The starting design is a 65-residue minibinder that lays its first helix and the preceding loop across several strands and adjoining loops of a germin-like protein from flowering plants (Mesangiospermae). None of the binders described here has been made or assayed; their structures and binding effects are all predictions.

Target sequence: MVRGVHFLVAATFMGLAFSLAYAYDPSPLQDTCVAIDDPKAAVFVNGKFCKDPKLATPEDFFFSGLHIPRNTSNPVGSTVTPVNVAQIAGLNTLGISMARVDYAPYGLNPPHTHPRATEILVVLKGTLYVGFVTSNPDNRLISKVLNKGDVFVFPISLIHFQLNVGDTNAVAIAALGSQNPGVITIANAVFGSNPPISADVLTKAFQLDKNVVDYLQSSF

Starting binder: MRRLTFGEAVKDPRDRKTMKRYARRRMANLRSPAGAKASAAFRAEMLAILAKELKGLEEVDAREQ

In silico complex, binder last:
Amino acid sequence: MVRGVHFLVAATFMGLAFSLAYAYDPSPLQDTCVAIDDPKAAVFVNGKFCKDPKLATPEDFFFSGLHIPRNTSNPVGSTVTPVNVAQIAGLNTLGISMARVDYAPYGLNPPHTHPRATEILVVLKGTLYVGFVTSNPDNRLISKVLNKGDVFVFPISLIHFQLNVGDTNAVAIAALGSQNPGVITIANAVFGSNPPISADVLTKAFQLDKNVVDYLQSSF
Amino acid sequence: MRRLTFGEAVKDPRDRKTMKRYARRRMANLRSPAGAKASAAFRAEMLAILAKELKGLEEVDAREQ
């Protein structure tokens, strides 16, 4: 009788421990959960609204034209072509996305962050100077020059940038650890928000003359 | 620790070589007819920045020789 009680307590505790482990498993519980906007056509699959799995098609998992260069005639000289769940509805629940970046000669992808994803980037053409800055208190710049075929990692949420240091066009492809990584471009967030951050706040935060802050807020 | 210069932040000597080449090319472009499309004030400021960065890279290379 006592041995039977000890076995039951041990088995119950082990069952609870396994349940807690499954609760932290981020893996998808189904083969497909294609994103769908029409609630009348959605099916409830393992706690998520999805396209009916019987109606999934190759097109739900497909994107074409990533080889096509984008126009980089803009103030920073770079253009990002995202391939996330908005472009491939089948990425829903799968925790990845991709992007192409085009850089004009001396073009810049300015300081930005991906709040929901780590990024891994490969240079397909040209030469990039890249880096990220670590969190407070160290605020350490970790930077590298990448040539064709070189790979670099930008850890989740950290501010990072890429500069084309060549006199020809550059191209990179990145994979990101989220179906929708998000982007915060630092200058646009700080100086270009709507409604704007008070000039008093920014003047104090940056230790700048108000006329400099006013100029920056008019530009972004 | 003290704040590093741009040249000191570029740790790999091969990367410093690339960044020196970049600075020289950028300066040459700003001095060319193509660069004349930008304002004289912008060109002067950018040339000063690039010259300072180039000198800093050269100084680190000299220290490591």

In the binder's loop, Phe6 rests on target Tyr129 and Asp12 forms a salt bridge with target Lys144. On the helix, Asp15 pairs with the same lysine, lies against target Val145 and hydrogen-bonds to its backbone. Binder Thr18 also touches that valine, while Met19 spans target Tyr129, Val145 and Val165. Further along the helix, Tyr22 covers target Tyr106, Leu163 and Val165, and Arg26 leans on the same tyrosine.

Every swap is made in the binder, and each mutant is built from and compared with the baseline, the best design up to that point.

## Mutant 1

With D15L, M19E and R25K, predicted binding drops sharply. No reliable bound arrangement emerges, so any explanation rests on the old contacts. Leu15 cannot keep the salt bridge to target Lys144, and Glu19 brings a charge to a largely nonpolar patch. Either seems more damaging than replacing Arg25, which only grazes target Tyr106 and Asp167.

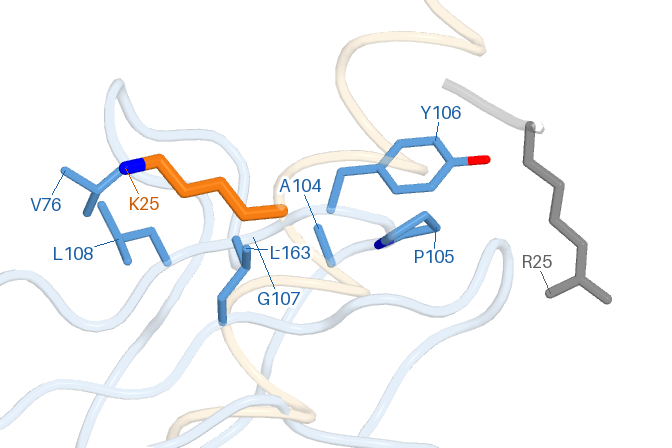
R25K laid onto the baseline pose, with the old side chain gray, the new one orange and target residues, including Pro105, Tyr106 and Leu163, blue. The close-ups each come from a single predicted structure, whose polar contacts are dashed; the text goes by what most predictions agree on, which may be fewer bonds.

## Mutant 2

Relative to the baseline, R26Y greatly raises predicted affinity. Tyr26 lies against target Tyr106 as the arginine did, and binder Arg25 gains a backbone hydrogen bond to that residue. An aromatic ring probably offers the target tyrosine a broader, more rigid partner than a flexible charged chain does. This mutant becomes the baseline.

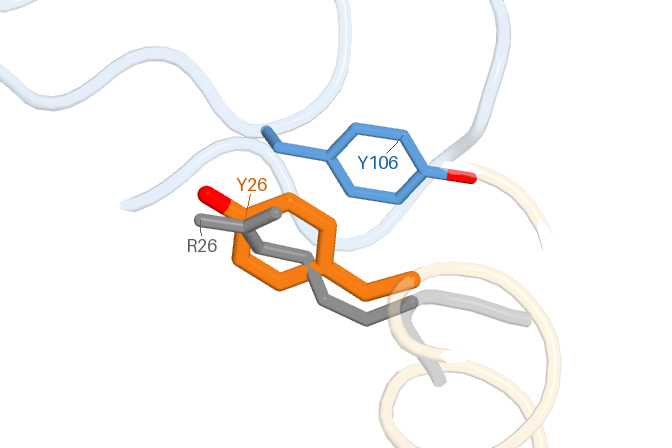
R26Y beside target Tyr106.

## Mutant 3

Under F6W, Y22G and R25E, computed affinity moves steeply downward, and the binder has no dependable placement. Gly22 removes the ring covering target Tyr106, Leu163 and Val165 and may loosen the helix. Glu25 puts a like charge where the baseline's Arg25 forms a salt bridge with target Asp167, while Trp6 adds bulk beside target Tyr129. Any of these could contribute.

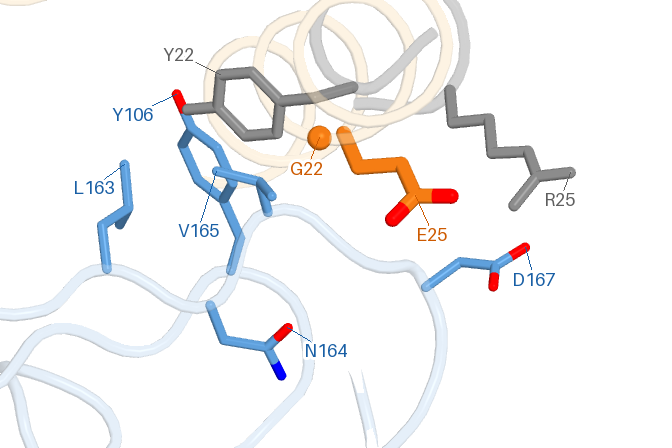
Y22G and R25E with target Tyr106, Leu163, Val165 and Asp167.

## Mutant 4

The set D12E, D15E and Y22R is predicted to underperform the baseline by a wide margin. How it would sit is uncertain. Both glutamates keep their charge, but their extra length may misalign the salt bridges to target Lys144. Arg22 also substitutes a charged chain for the ring over target Leu163 and Val165, which offer it no polar side chain.

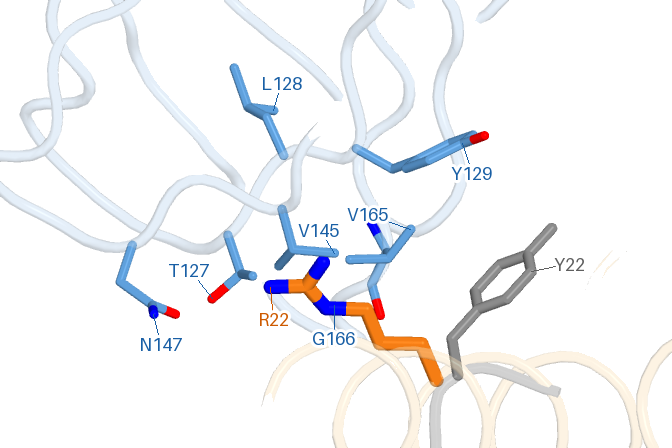
Y22R laid onto the baseline pose, near target Thr127, Tyr129, Val145 and Val165.

## Mutant 5

If F6W is made alone, modelled binding falls steeply. Phe6 rests on target Tyr129 in the baseline, whereas the tryptophan version finds no convincing position on the target. The larger indole may not fit at this point in the loop. This swap could by itself account for a large loss in mutant 3, though that does not clear the other two.

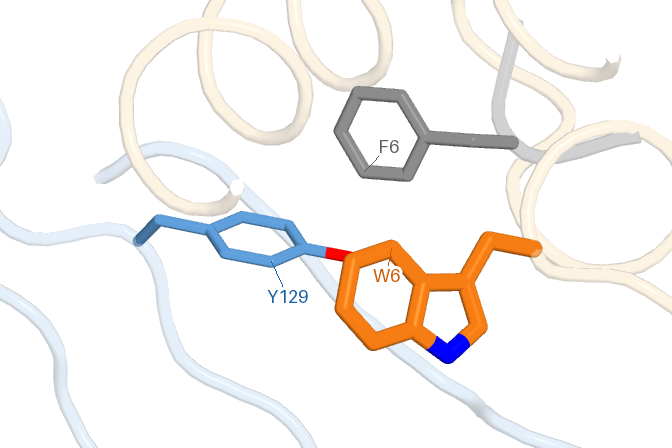
F6W beside target Tyr129.

## Mutant 6

Against the baseline, A9S, F42Y and L47I raise expected affinity. Ala9 only brushes target Ser143, and Ser9 adds similarly faint contact with target Tyr129 and Leu141. Positions 42 and 47, on the binder's second helix, make no lasting target contact before or after, and Arg25 loses its backbone hydrogen bond. The contacts do not explain the gain. All three swaps are carried forward.

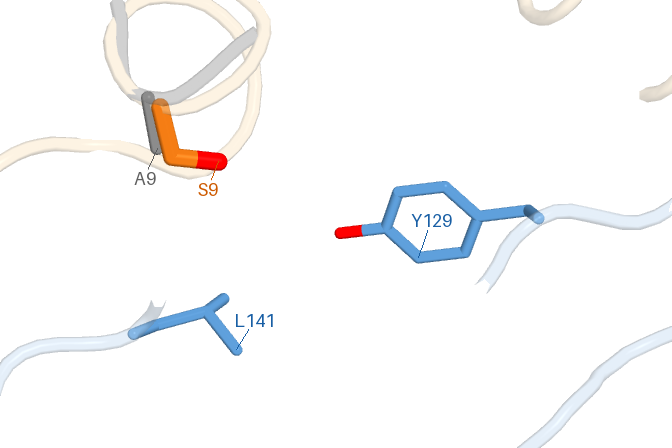
A9S near target Tyr129 and Leu141.

## Mutant 7

Under M1Q, M19Y and Y26L, predicted affinity moves far downward. The binder shifts, neither Tyr19 nor Leu26 holds a steady contact, and binder Phe6 and Asn29 come away from target Tyr129 and Tyr106, respectively. Position 1 is unengaged in both designs. Crowding at position 19 and loss of the ring at 26 are plausible causes that cannot be separated here.

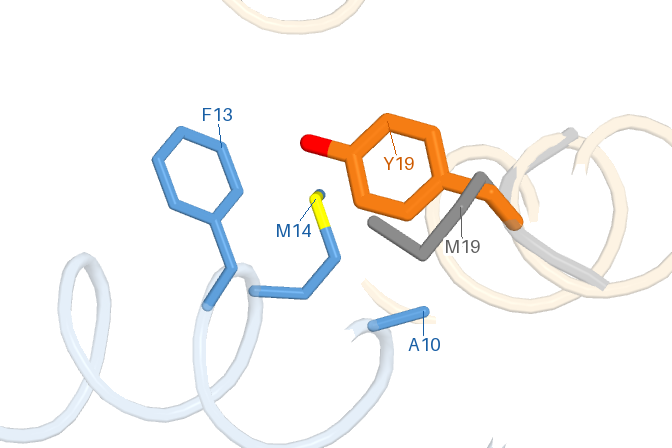
M19Y with the old binder laid onto the new pose, near target Ala10, Phe13 and Met14.

## Mutant 8

The combination T18M, Y22F and R25H stands far below the baseline in computed binding. Packing largely survives: Met18 reaches target Thr127 as well as Val145, and Phe22 keeps the tyrosine's partners. His25, however, loses the salt bridge to target Asp167, consistent with a shorter, mostly neutral side chain. That loss may matter, as may the missing hydroxyl at position 22 or the added bulk at 18.

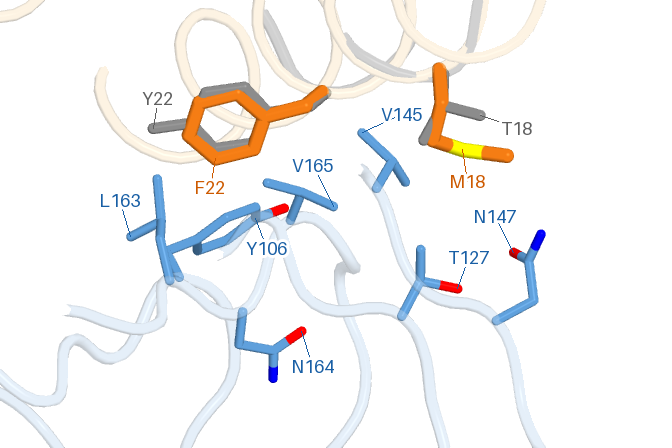
Y22F and T18M with target Tyr106, Thr127, Val145, Leu163 and Val165.

## Mutant 9

If D12K, M19I and R25I are introduced, predicted binding goes down severely, leaving no trustworthy model of the complex. Lys12 would be expected to repel target Lys144, and Ile25 cannot pair with target Asp167. The branched Ile19 may also lack methionine's reach across its patch.

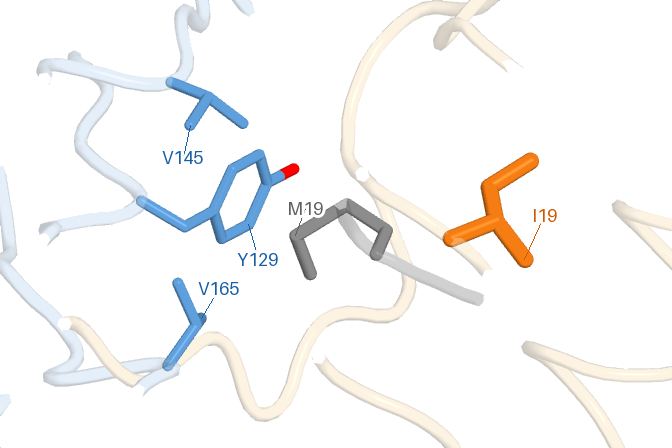
M19I laid onto the baseline pose, with target Tyr129, Val145 and Val165.

## Mutant 10

Compared with the baseline, D12E, Y22L and N29M greatly lower modelled affinity. The binder's placement is unresolved. Leu22 is hydrophobic but offers no aromatic face to target Tyr106, Met29 alters another contact with that tyrosine, and Glu12 may be too long for the pairing with target Lys144.

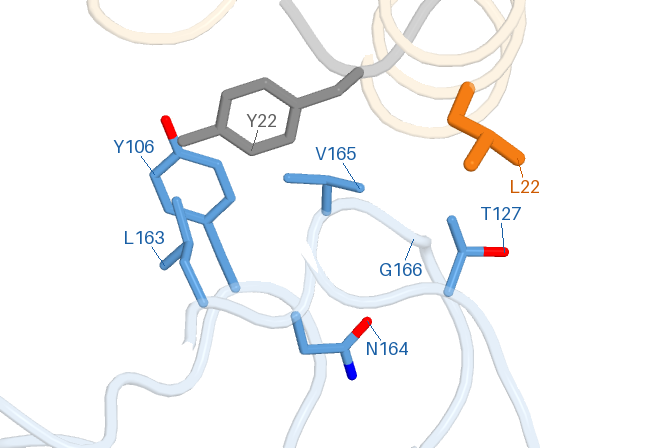
Y22L with target Tyr106, Thr127, Leu163 and Val165.

## Mutant 11

Under M1W, D12Q and R25I, expected affinity declines sharply, again without a reliable pose. Met1 has no steady contact to lose. The likelier cause is that neutral Gln12 and Ile25 give up the salt bridges to target Lys144 and Asp167 together.

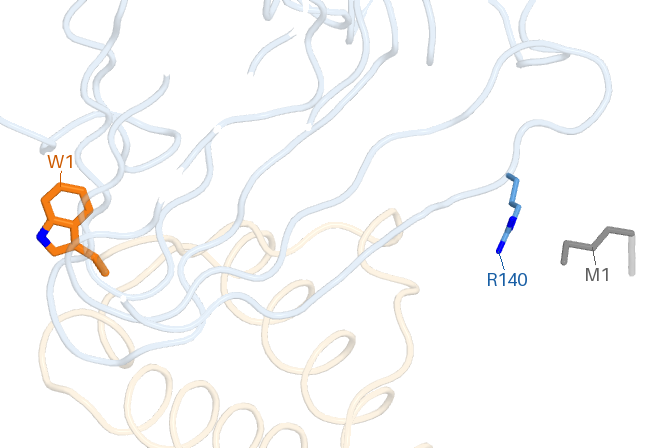
M1W laid onto the baseline pose, near target Arg140.

## Mutant 12

The set V10F, N29H and E45N is predicted to outperform the baseline. Where Val10 made no lasting contact, Phe10 settles on target Tyr129, and binder Phe6 ceases to do so. His29 keeps the asparagine's contact with target Tyr106, and position 45 stays out of the interface. A ring may meet Tyr129 more comfortably from position 10, although no mutant isolates that swap. All three enter the baseline.

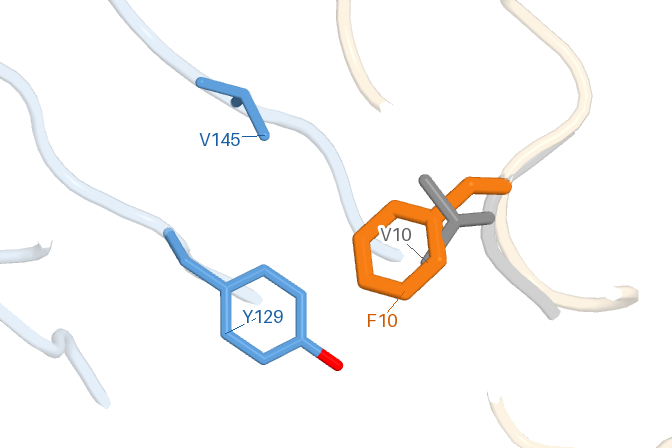
V10F with target Tyr129 and Val145.

## Mutant 13

If S9T is made, computed binding stays about where it is. Threonine, like serine, only skims target Ser143, so its extra methyl group appears neither to fill useful space nor to clash. Ser9 is retained.

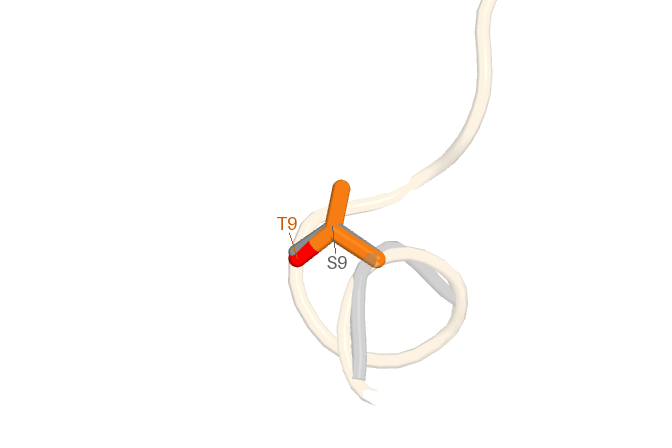
S9T, with no target residue close enough to be drawn.

## Mutant 14

S9Q keeps predicted affinity roughly at baseline. The longer Gln9 hydrogen-bonds to target Tyr129 and Ser143 and lies against the tyrosine, where serine made only a glancing contact with Ser143. The cost of ordering a flexible chain and stripping water from its amide may cancel these additions. The baseline is unchanged.

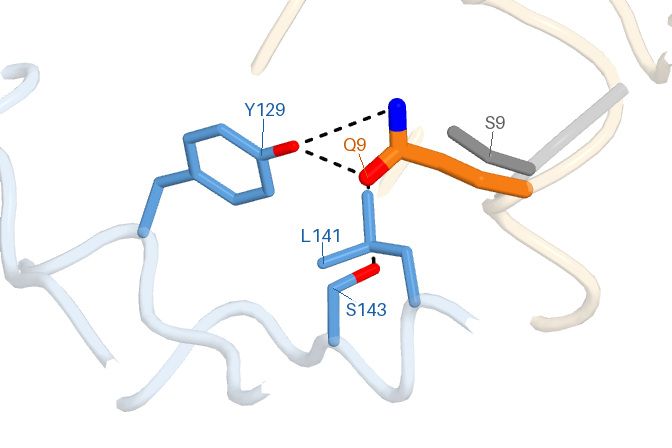
S9Q with target Tyr129, Leu141 and Ser143.

## Mutant 15

Under T18L, modelled affinity scarcely moves. Leu18 touches target Val145 just as threonine does, and binder Arg25 regains its backbone hydrogen bond to target Tyr106 without evident benefit. The smaller side chain seems sufficient for this contact, and Thr18 stays.

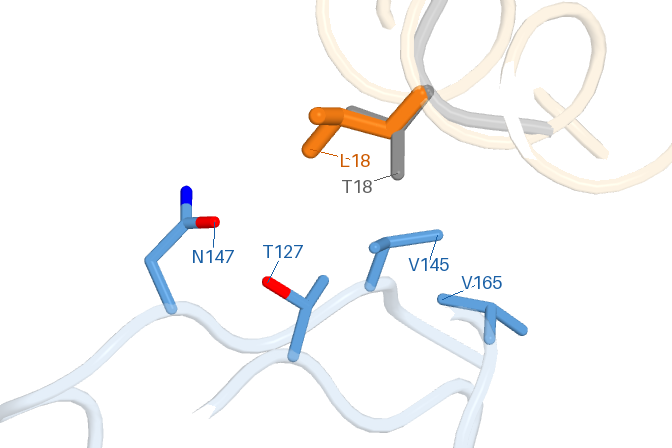
T18L with target Thr127, Val145, Asn147 and Val165.

## Mutant 16

The single swap M19H falls short of the baseline in predicted binding. His19 still meets target Tyr129 but loses Val145 and Val165. A polar, rigid ring probably cannot follow this surface as the flexible, nonpolar methionine does, and Met19 is kept.

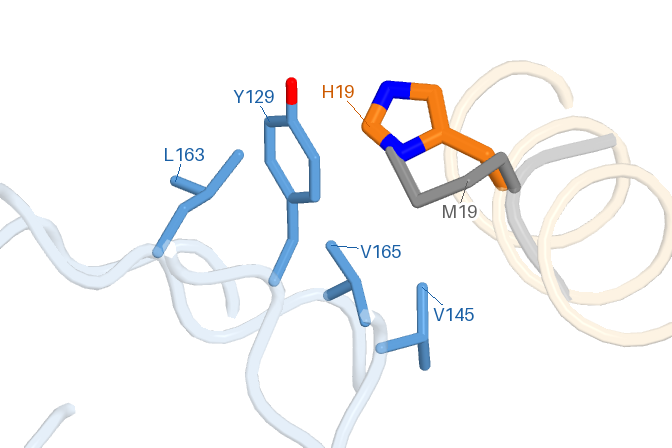
M19H with target Tyr129, Val145, Leu163 and Val165.

## Mutant 17

If M1F, F10G and Y22R are combined, expected binding drops steeply, and no well-defined complex results. Gly10 removes the ring on target Tyr129, while Arg22 replaces the one over target Tyr106, Leu163 and Val165. These losses probably outweigh the swap at position 1, which has no stable partner in the baseline.

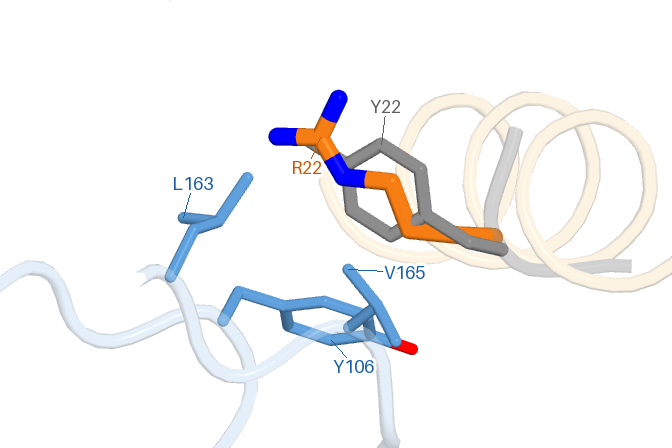
Y22R with target Tyr106, Leu163 and Val165.

## Mutant 18

Relative to the baseline, Y22M, H29Y and A38F lower computed affinity. Met22 holds target Tyr106 and Val165 but loses Leu163, and Tyr29 no longer makes histidine's contact with Tyr106. Binder position 38 remains unengaged. Thinner coverage of this patch is a likely explanation, and none of the swaps is kept.

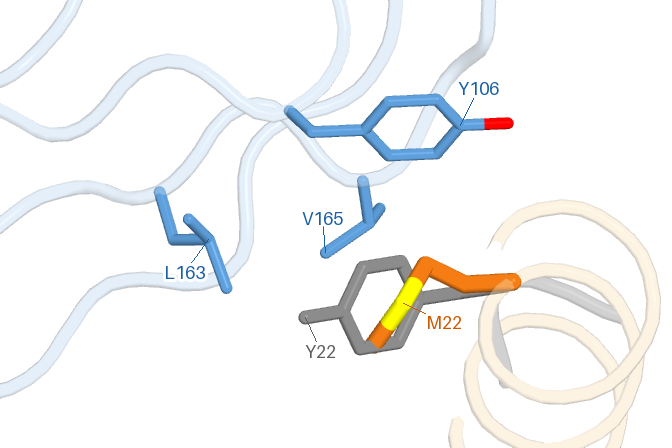
Y22M with target Tyr106, Leu163 and Val165.

## The resulting interface

The best design of the series is mutant 12, which differs from the start by A9S, V10F, R26Y, N29H, F42Y, E45N and L47I. It is predicted to bind far better than the starting design, and its interface is modelled with confidence.

Final binder: MRRLTFGESFKDPRDRKTMKRYARRYMAHLRSPAGAKASAAYRANMIAILAKELKGLEEVDAREQ

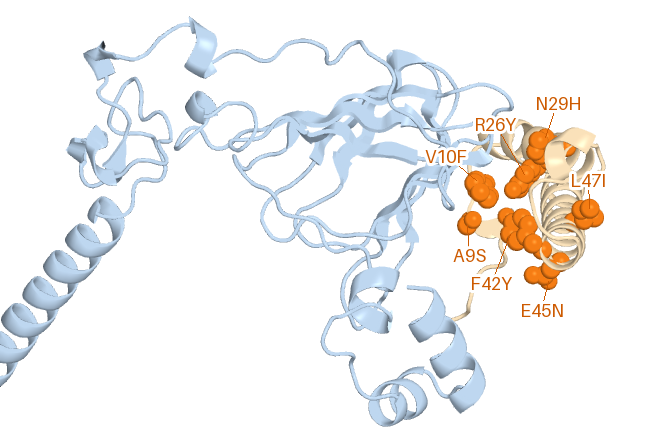
The whole final complex, with the target pale blue, the binder pale orange and the side chains that differ from the start as orange spheres.

The predictions favor a binder that meets both target tyrosines with rings. Binder Tyr22, Tyr26 and His29 gather on target Tyr106, with Tyr26 the only gain traced to a single swap, while binder Phe10 covers target Tyr129. Between them, a flexible nonpolar Met19 reaches target Val145 and Val165. Complementary charges flank this packing: short acidic side chains at binder positions 12 and 15 for target Lys144, and arginine at 25 for target Asp167.

Binder positions 9 and 18 tolerate the single swaps tried, without predicted gain. The predictions argue directly against tryptophan at 6, at least while that position faces Tyr129, and against histidine at 19. Less directly, since the evidence comes from combined swaps, they favor leaving Tyr22 in place and avoiding any change that lengthens, neutralizes or reverses the salt-bridging side chains.